Changing side chains in a minibinder against a carboxymuconolactone decarboxylase-like protein

The target is a carboxymuconolactone decarboxylase-like domain-containing protein from Mycobacteriales.

Target sequence: MTNENGQRAAAGLATMRGMLGPEVVERLTKRNEIAPNWHRWTTEVLFGDAWQGADLDLRTRSMITVAALIPLSFPRELGLHMRGALHNGVTIEELAAIIQHVGFYAGWPAAGQSLNILTEIASETVDDHVS

Starting binder sequence: QRSYDEDLDLLLPLLDQFFKQAEENGPESAEKLLAASLESAGFSPDEREAFLSPARDEFEKYRRR

In silico complex, binder last:
Amino acid sequence: MTNENGQRAAAGLATMRGMLGPEVVERLTKRNEIAPNWHRWTTEVLFGDAWQGADLDLRTRSMITVAALIPLSFPRELGLHMRGALHNGVTIEELAAIIQHVGFYAGWPAAGQSLNILTEIASETVDDHVS
Amino acid sequence: QRSYDEDLDLLLPLLDQFFKQAEENGPESAEKLLAASLESAGFSPDEREAFLSPARDEFEKYRRR
Repeated sequence: MTNENGQRAAAGLATMRGMLGPEVVERLTKRNEIAPNWHRWTTEVLFGDAWQGADLDLRTRSMITVAALIPLSFPRELGLHMRGALHNGVTIEELAAIIQHVGFYAGWPAAGQSLNILTEIASETVDDHVS
Repeated sequence: QRSYDEDLDLLLPLLDQFFKQAEENGPESAEKLLAASLESAGFSPDEREAFLSPARDEFEKYRRR
């Protein structure tokens, strides 16, 4: 019998794989023995419940997540969520607009670093089309 | 009975295989393989459906990009 925790874990894994790619999913789903619930809460609660809420769709949640990360100085996490946002239907142009808008409220230097990350991601997309 | 961590260890490579097979051979054949693999791994019909539906949905988004 399927329980809600199993359904949330399944949905969470699928969303994580689509947004973040296989290497990140492997890392995030490893049990941490110091914090043995961390991977379960990441999979079942963060991605399997919060990201599945009908009140905001995945595209909107990605835009909000990127906006929140811009001023926080987590550049690897920001890059992962920019790629996840593209997966969820946000465009490069929209991400650039988000970065610039957030920069007016949270700091132009953080926005500049965020734009450098986005520029690198955009160059990978061009390279993929050429390859 | 499988623990949560045992379920994850089984599901992760199957999910990666599903994406690879769906890109190479199309999502219909990849889904049949995933369903068969989940059955062989001992997942119940309800557990299999709980995984198949979101996996299919996420691949369709991935493909559209």

All structures and shifts in binding described here are computed predictions, with no measurement to confirm them.

The first mutant is Tyr62Trp, in helix 3 of the binder. The starting design, which serves as the template, has no reliably modelled position on the target, so Tyr62 has no assignable contacts. Computed against the template, the change is flat for binding. The binder's placement remains uncertain, and Tyr62 stays.

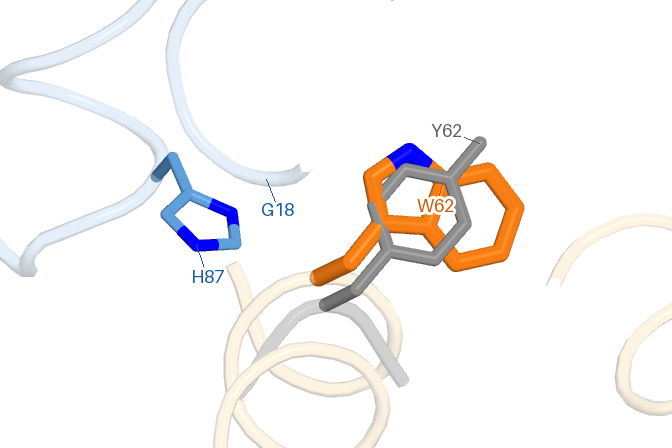
Tyr62Trp, with the old side chain in gray, the new one in orange and target residues Gly18 and His87 in blue. Throughout, dashed lines are the polar contacts of just the one model drawn; some don't hold up in repeat predictions, and the text doesn't count them.

Phe19Trp enlarges a ring in helix 1 whose contacts are likewise unknown. As far as predicted binding goes, the change is beneficial. The binder now takes a definite position, with Trp19 against target Arg17 and Gly18. The broader indole probably covers more of the arginine's stem and the open surface at the glycine. This mutant becomes the template.

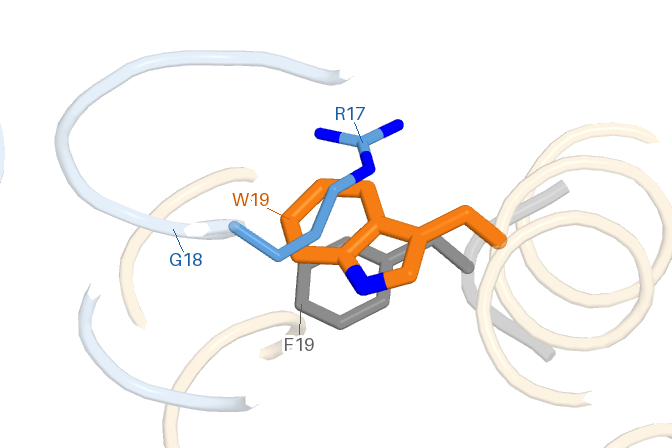
Phe19Trp with target Arg17 and Gly18.

Tyr62Trp is now made in this template, where Tyr62 grazes target His87. In the prediction, the mutant seems to bind less strongly than the template. Trp62 also only brushes His87, so the contacts do not explain the loss. Tyr62 is kept. Note that one change can fare differently in different backgrounds.

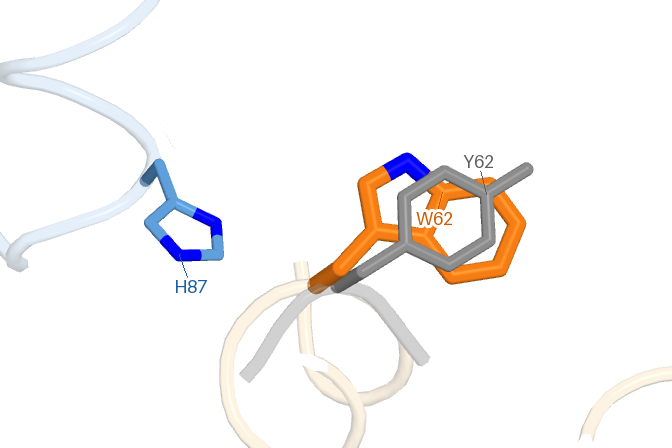
Tyr62Trp with target His87.

Tyr4Val/Ala55Met alters two helices. Binder Tyr4 lies against target His39, Arg40, Thr43 and Glu44 and hydrogen-bonds to Thr43, while Ala55 just reaches target Ala14. The pair appears beneficial to modelled binding and is carried forward. Val4 retains only Arg40 and Glu44, and Met55 still skims Ala14. Binder Asp5 gains a salt bridge to target Arg40 and Leu11 meets target Ala9, although Asp7 nears the like charge of target Glu44. Binder Trp19, Phe51 and Pro54 lose packing on target Gly18, Ala10 and Ala14, respectively. The interface may have resettled, and neither change can be credited alone.

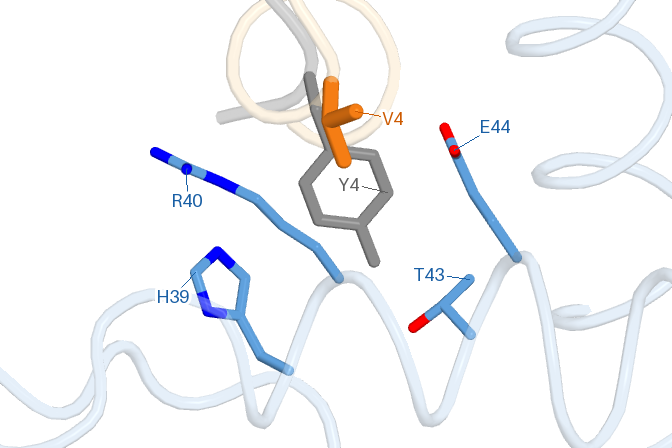
Tyr4Val with target His39, Arg40, Thr43 and Glu44.

Leu8Gly removes a helix 1 side chain that rests on target Leu13 and Thr43. The computed outcome against the template is strongly negative for binding. Gly8 only grazes target Glu44, and binder Leu12 loses target Thr29. Binder Glu47 gains target Asn3 and Asp7 moves clear of target Glu44, without making up the loss. Glycine likely leaves a hydrophobic gap and loosens the helix, and Leu8 stays.

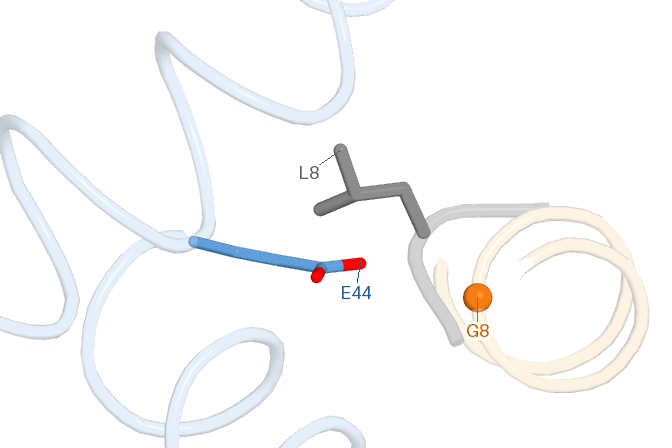
Leu8Gly with target Glu44, the old binder superimposed on the new pose.

Glu47Gly changes a helix 3 residue with no lasting target contact. For predicted binding, it is highly detrimental. Gly47 brushes target Thr2, and packing on target Ala10 passes from binder Pro54 to Phe51. These small shifts hardly explain the drop, though glycine may destabilize the helix. The change is discarded.

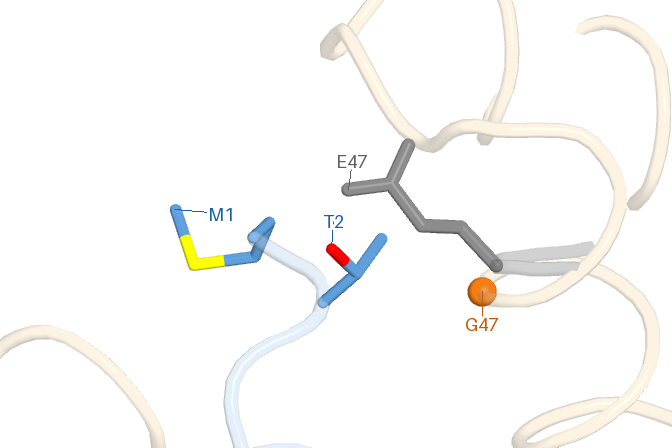
Glu47Gly with target Met1 and Thr2.

In Asp5Ser/Trp19Phe, the outgoing aspartate lies against target Arg31, forms salt bridges with Arg31 and Arg40, and hydrogen-bonds to His39, while the tryptophan rests on target Arg17. The modelled mutant seems to bind far less strongly than the template and is dropped. It has no dependable placement. Losing either the charge pairing or the indole could be responsible.

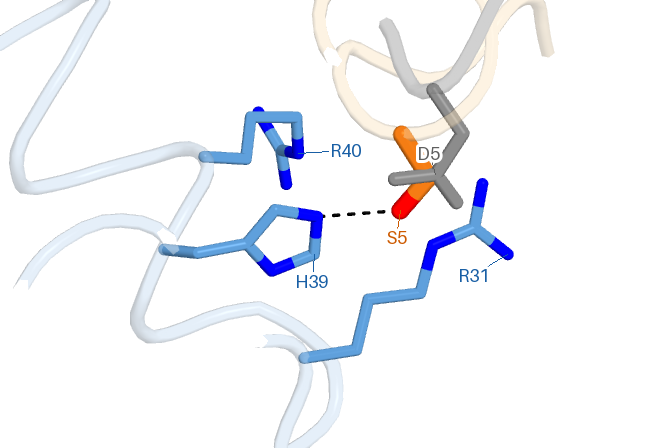
Asp5Ser with target Arg31, His39 and Arg40.

Asp5Tyr/Lys61His replaces the same aspartate along with a helix 3 lysine that leans on target His87 and hydrogen-bonds to Asn88. The pair appears very detrimental to predicted binding and is not kept. Again the binder cannot be placed reliably. Both Asp5 mutants remove a negative charge beside target arginines, which suggests that it matters, but each carries a second change.

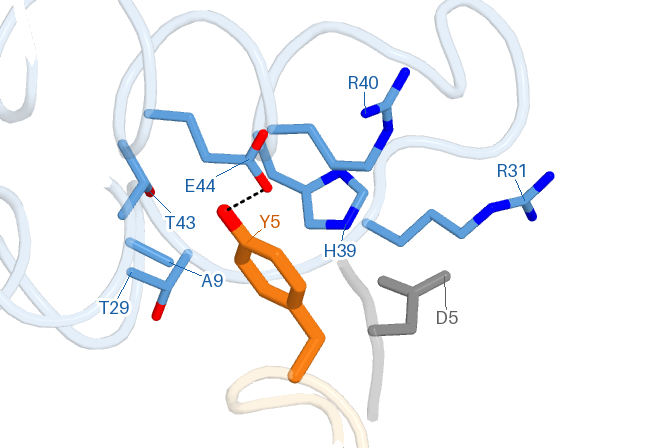
Asp5Tyr with target residues including Arg31, His39 and Arg40.

Val4Tyr/Phe51Tyr replaces a valine touching target Arg40 and Glu44 and a helix 3 ring skimming target Gly6 and Ala10. Computed against the template, the outcome is positive for binding. Tyr4 regains its earlier contacts and also hydrogen-bonds to the backbone of target His39. Tyr51 adds a light touch on target Gln7, and binder Asp7 hydrogen-bonds to target Asn3. Binder Asp5 loses its packing on target Arg31 and its bridge to Arg40, and Pro54 leaves target Ala10. The ring and hydroxyl of Tyr4 plausibly suit its polar site, but since an earlier pair improved while removing them, the credit is uncertain. Both changes enter the template.

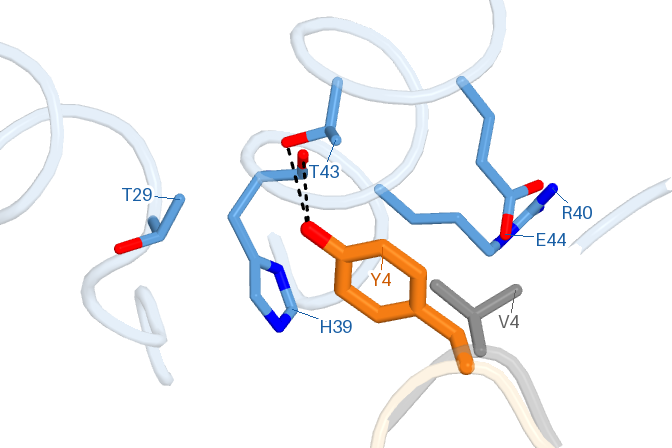
Val4Tyr with target Thr29, His39, Arg40, Thr43 and Glu44.

Trp19Ser/Glu58Met exchanges the indole on target Arg17 and a helix 3 glutamate that lies over target Ala14 and Thr15 and hydrogen-bonds to His87. As far as modelled binding goes, the pair is severely detrimental. No trustworthy arrangement emerges. Serine offers little surface and methionine lacks a carboxylate, so either helix may lose its hold. The template stands.

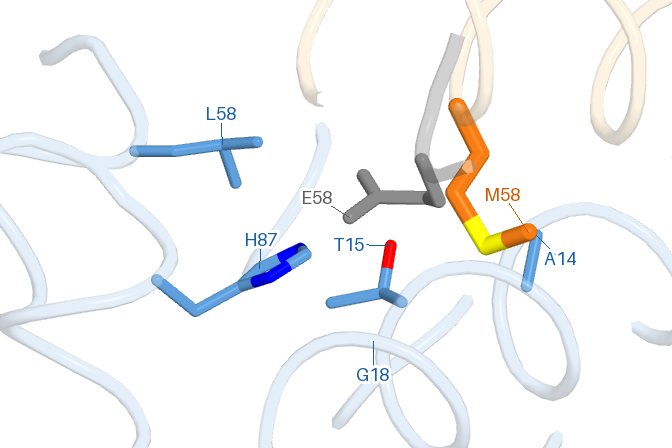
Glu58Met with target residues including Ala14, Thr15 and His87.

Glu47Ser/Arg65Gln alters a glutamate that now touches target Thr2, and the terminal arginine, which meets target His87 and hydrogen-bonds to the backbone of Leu86. This mutant is predicted to bind much less strongly than the template and is set aside. Its position is unresolved. A weaker helix 3 or the loss of the terminal contacts could each contribute.

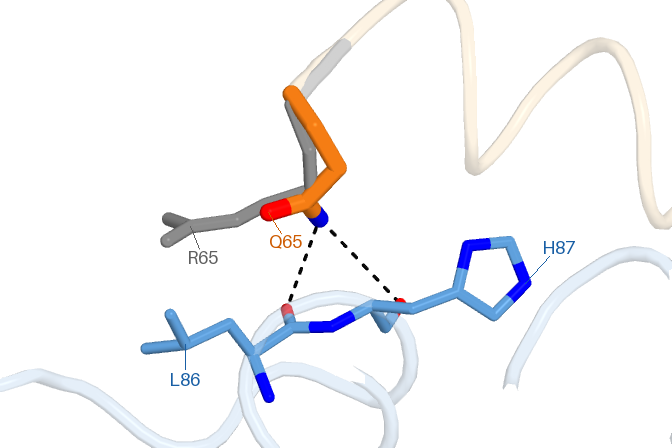
Arg65Gln with target Leu86 and His87.

Lys20Asp reverses a charge in helix 1, at a residue with no persistent target contact. It appears inconsequential for computed binding. Asp20 finds no steady partner either, which probably explains the tolerance, even next to binder Trp19. The template retains Lys20.

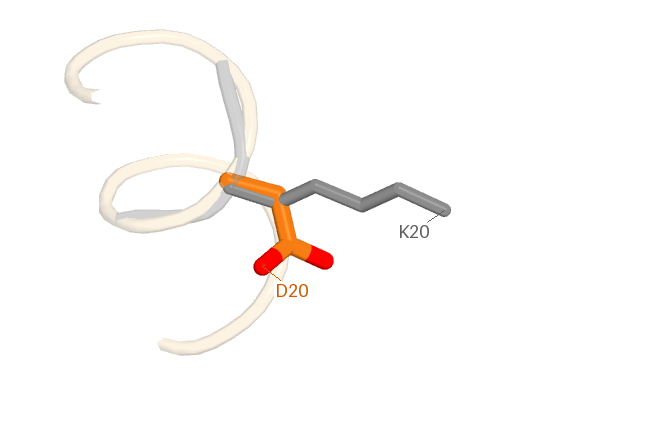
Lys20Asp, with no target residue near enough to draw.

Lys61Arg keeps the charge of the lysine that contacts target His87 and hydrogen-bonds to Asn88. The computed comparison with the template is positive for binding. Arg61 gives up that hydrogen bond but lies against both Leu58 and His87 of the target. Its longer reach and flat guanidinium group probably provide better packing. Arg61 is carried forward.

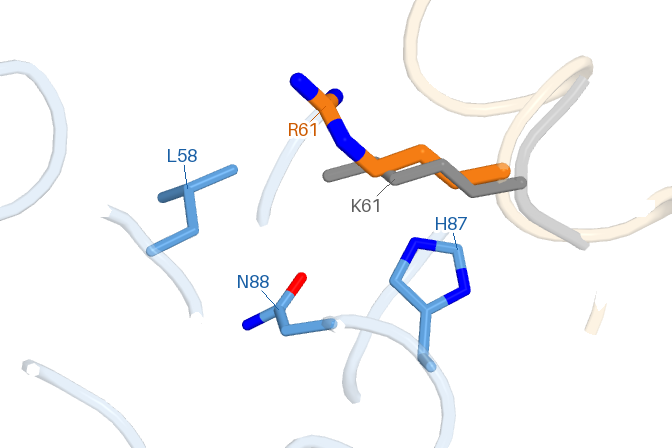
Lys61Arg with target Leu58, His87 and Asn88.

Leu11Ile swaps isomers in helix 1, where the leucine covers target Ala9, Ala10 and Leu13. In terms of predicted binding, the change is highly detrimental. Ile11 touches the same residues, so the contacts offer no explanation. Branching next to the backbone may fit this surface, or the helix itself, less well. Leu11 remains.

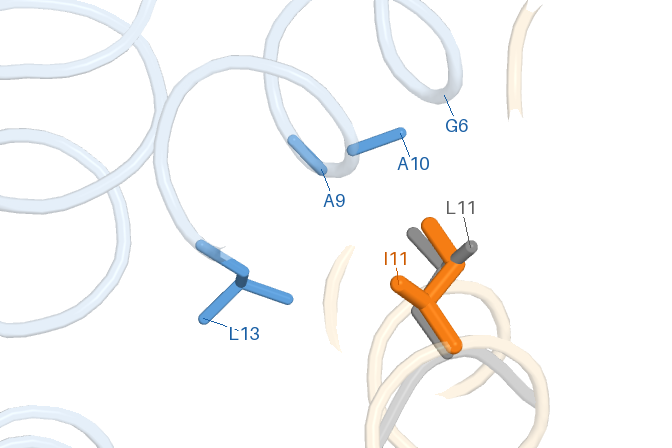
Leu11Ile with target Gly6, Ala9, Ala10 and Leu13.

Leu12Ala/Tyr62Trp shortens a helix 1 leucine seated on target Leu13 and Thr29 and enlarges the ring grazing target His87. In the model, the mutant seems to bind far more weakly than the template and is discarded. It has no settled position. Lost hydrophobic packing is a plausible cause, but Tyr62Trp alone is unfavorable in an earlier template and may share the blame.

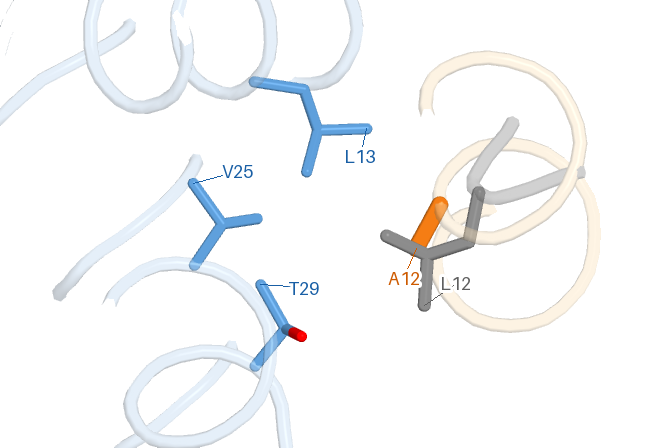
Leu12Ala with target Leu13, Val25 and Thr29.

Gln1His changes the binder's first residue, which has no consistent target partner. The change appears to make little difference to predicted binding. His1 just reaches target Thr2, probably too loosely to matter at a chain end. Gln1 stays.

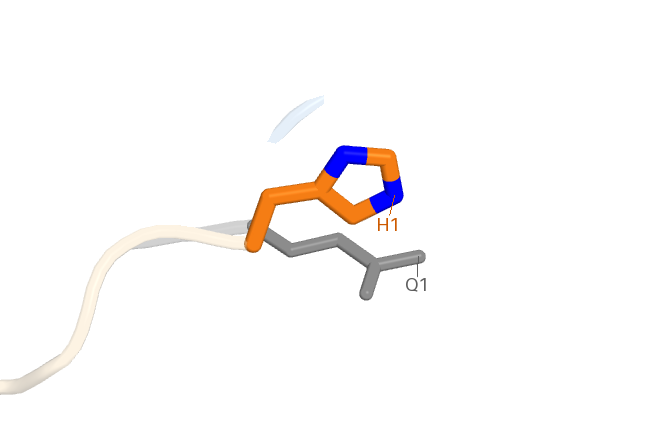
Gln1His, with no target residue close enough to show.

Arg61Tyr puts an aromatic ring where the arginine meets target Leu58 and His87. Computed against the template, it is strongly negative for binding. The binder loses its well-defined placement, suggesting that a flat group is not enough here and that flexibility or positive charge also matters. Arg61 is retained.

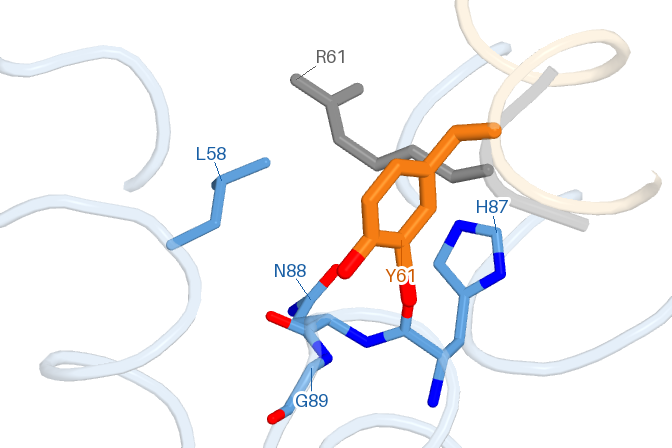
Arg61Tyr with target Leu58, His87, Asn88 and Gly89.

The best design overall is Phe19Trp/Phe51Tyr/Ala55Met/Lys61Arg, with position 4 back at its original tyrosine. It has a confidently modelled interface and is predicted to bind far better than the starting design.

Final binder sequence: QRSYDEDLDLLLPLLDQFWKQAEENGPESAEKLLAASLESAGFSPDEREAYLSPMRDEFERYRRR

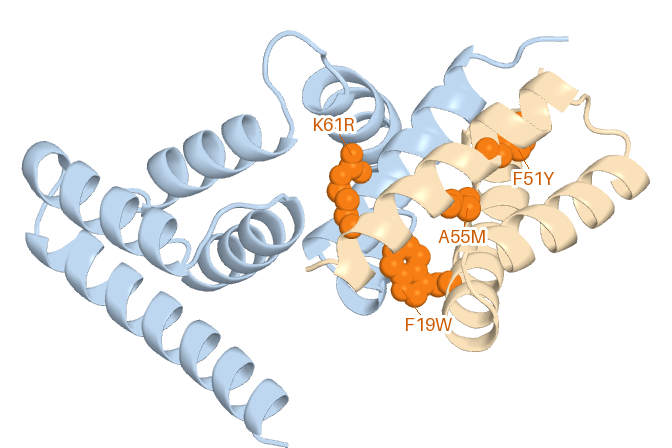
The whole final complex, with the target in pale blue, the binder in pale orange and side chains that differ from the start as orange spheres.

Against this target, the predictions favor a hydrophobic face on helix 1. Binder Leu8, Leu11, Leu12 and Leu15 gather around target Leu13, and a large aromatic, Trp19, lies on target Arg17. Near the start of that helix, the favored design has polar partners: Tyr4 hydrogen-bonds to target His39 and Thr43, Asp5 pairs with target Arg31, and Asp7 hydrogen-bonds to target Asn3.

On helix 3, the predictions favor a long, positively charged arginine at 61, reaching target Leu58 and His87. Binder Glu58 hydrogen-bonds to the same histidine and the terminal Arg65 rests against it. Tyr51, on target Gln7, and Met55 belong to the favored design too, although the evidence for positions 4, 5, 12, 51, 55, 58 and 65 comes only from paired changes.

The predictions disfavor glycine at binder positions 8 and 47, isoleucine at 11, tyrosine at 61 and, once the binder has a defined position, tryptophan at 62. They also argue for caution in removing Asp5, Leu12, Trp19, Glu58 or Arg65, while the changes at positions 1 and 20, outside the main interface, leave predicted binding about the same.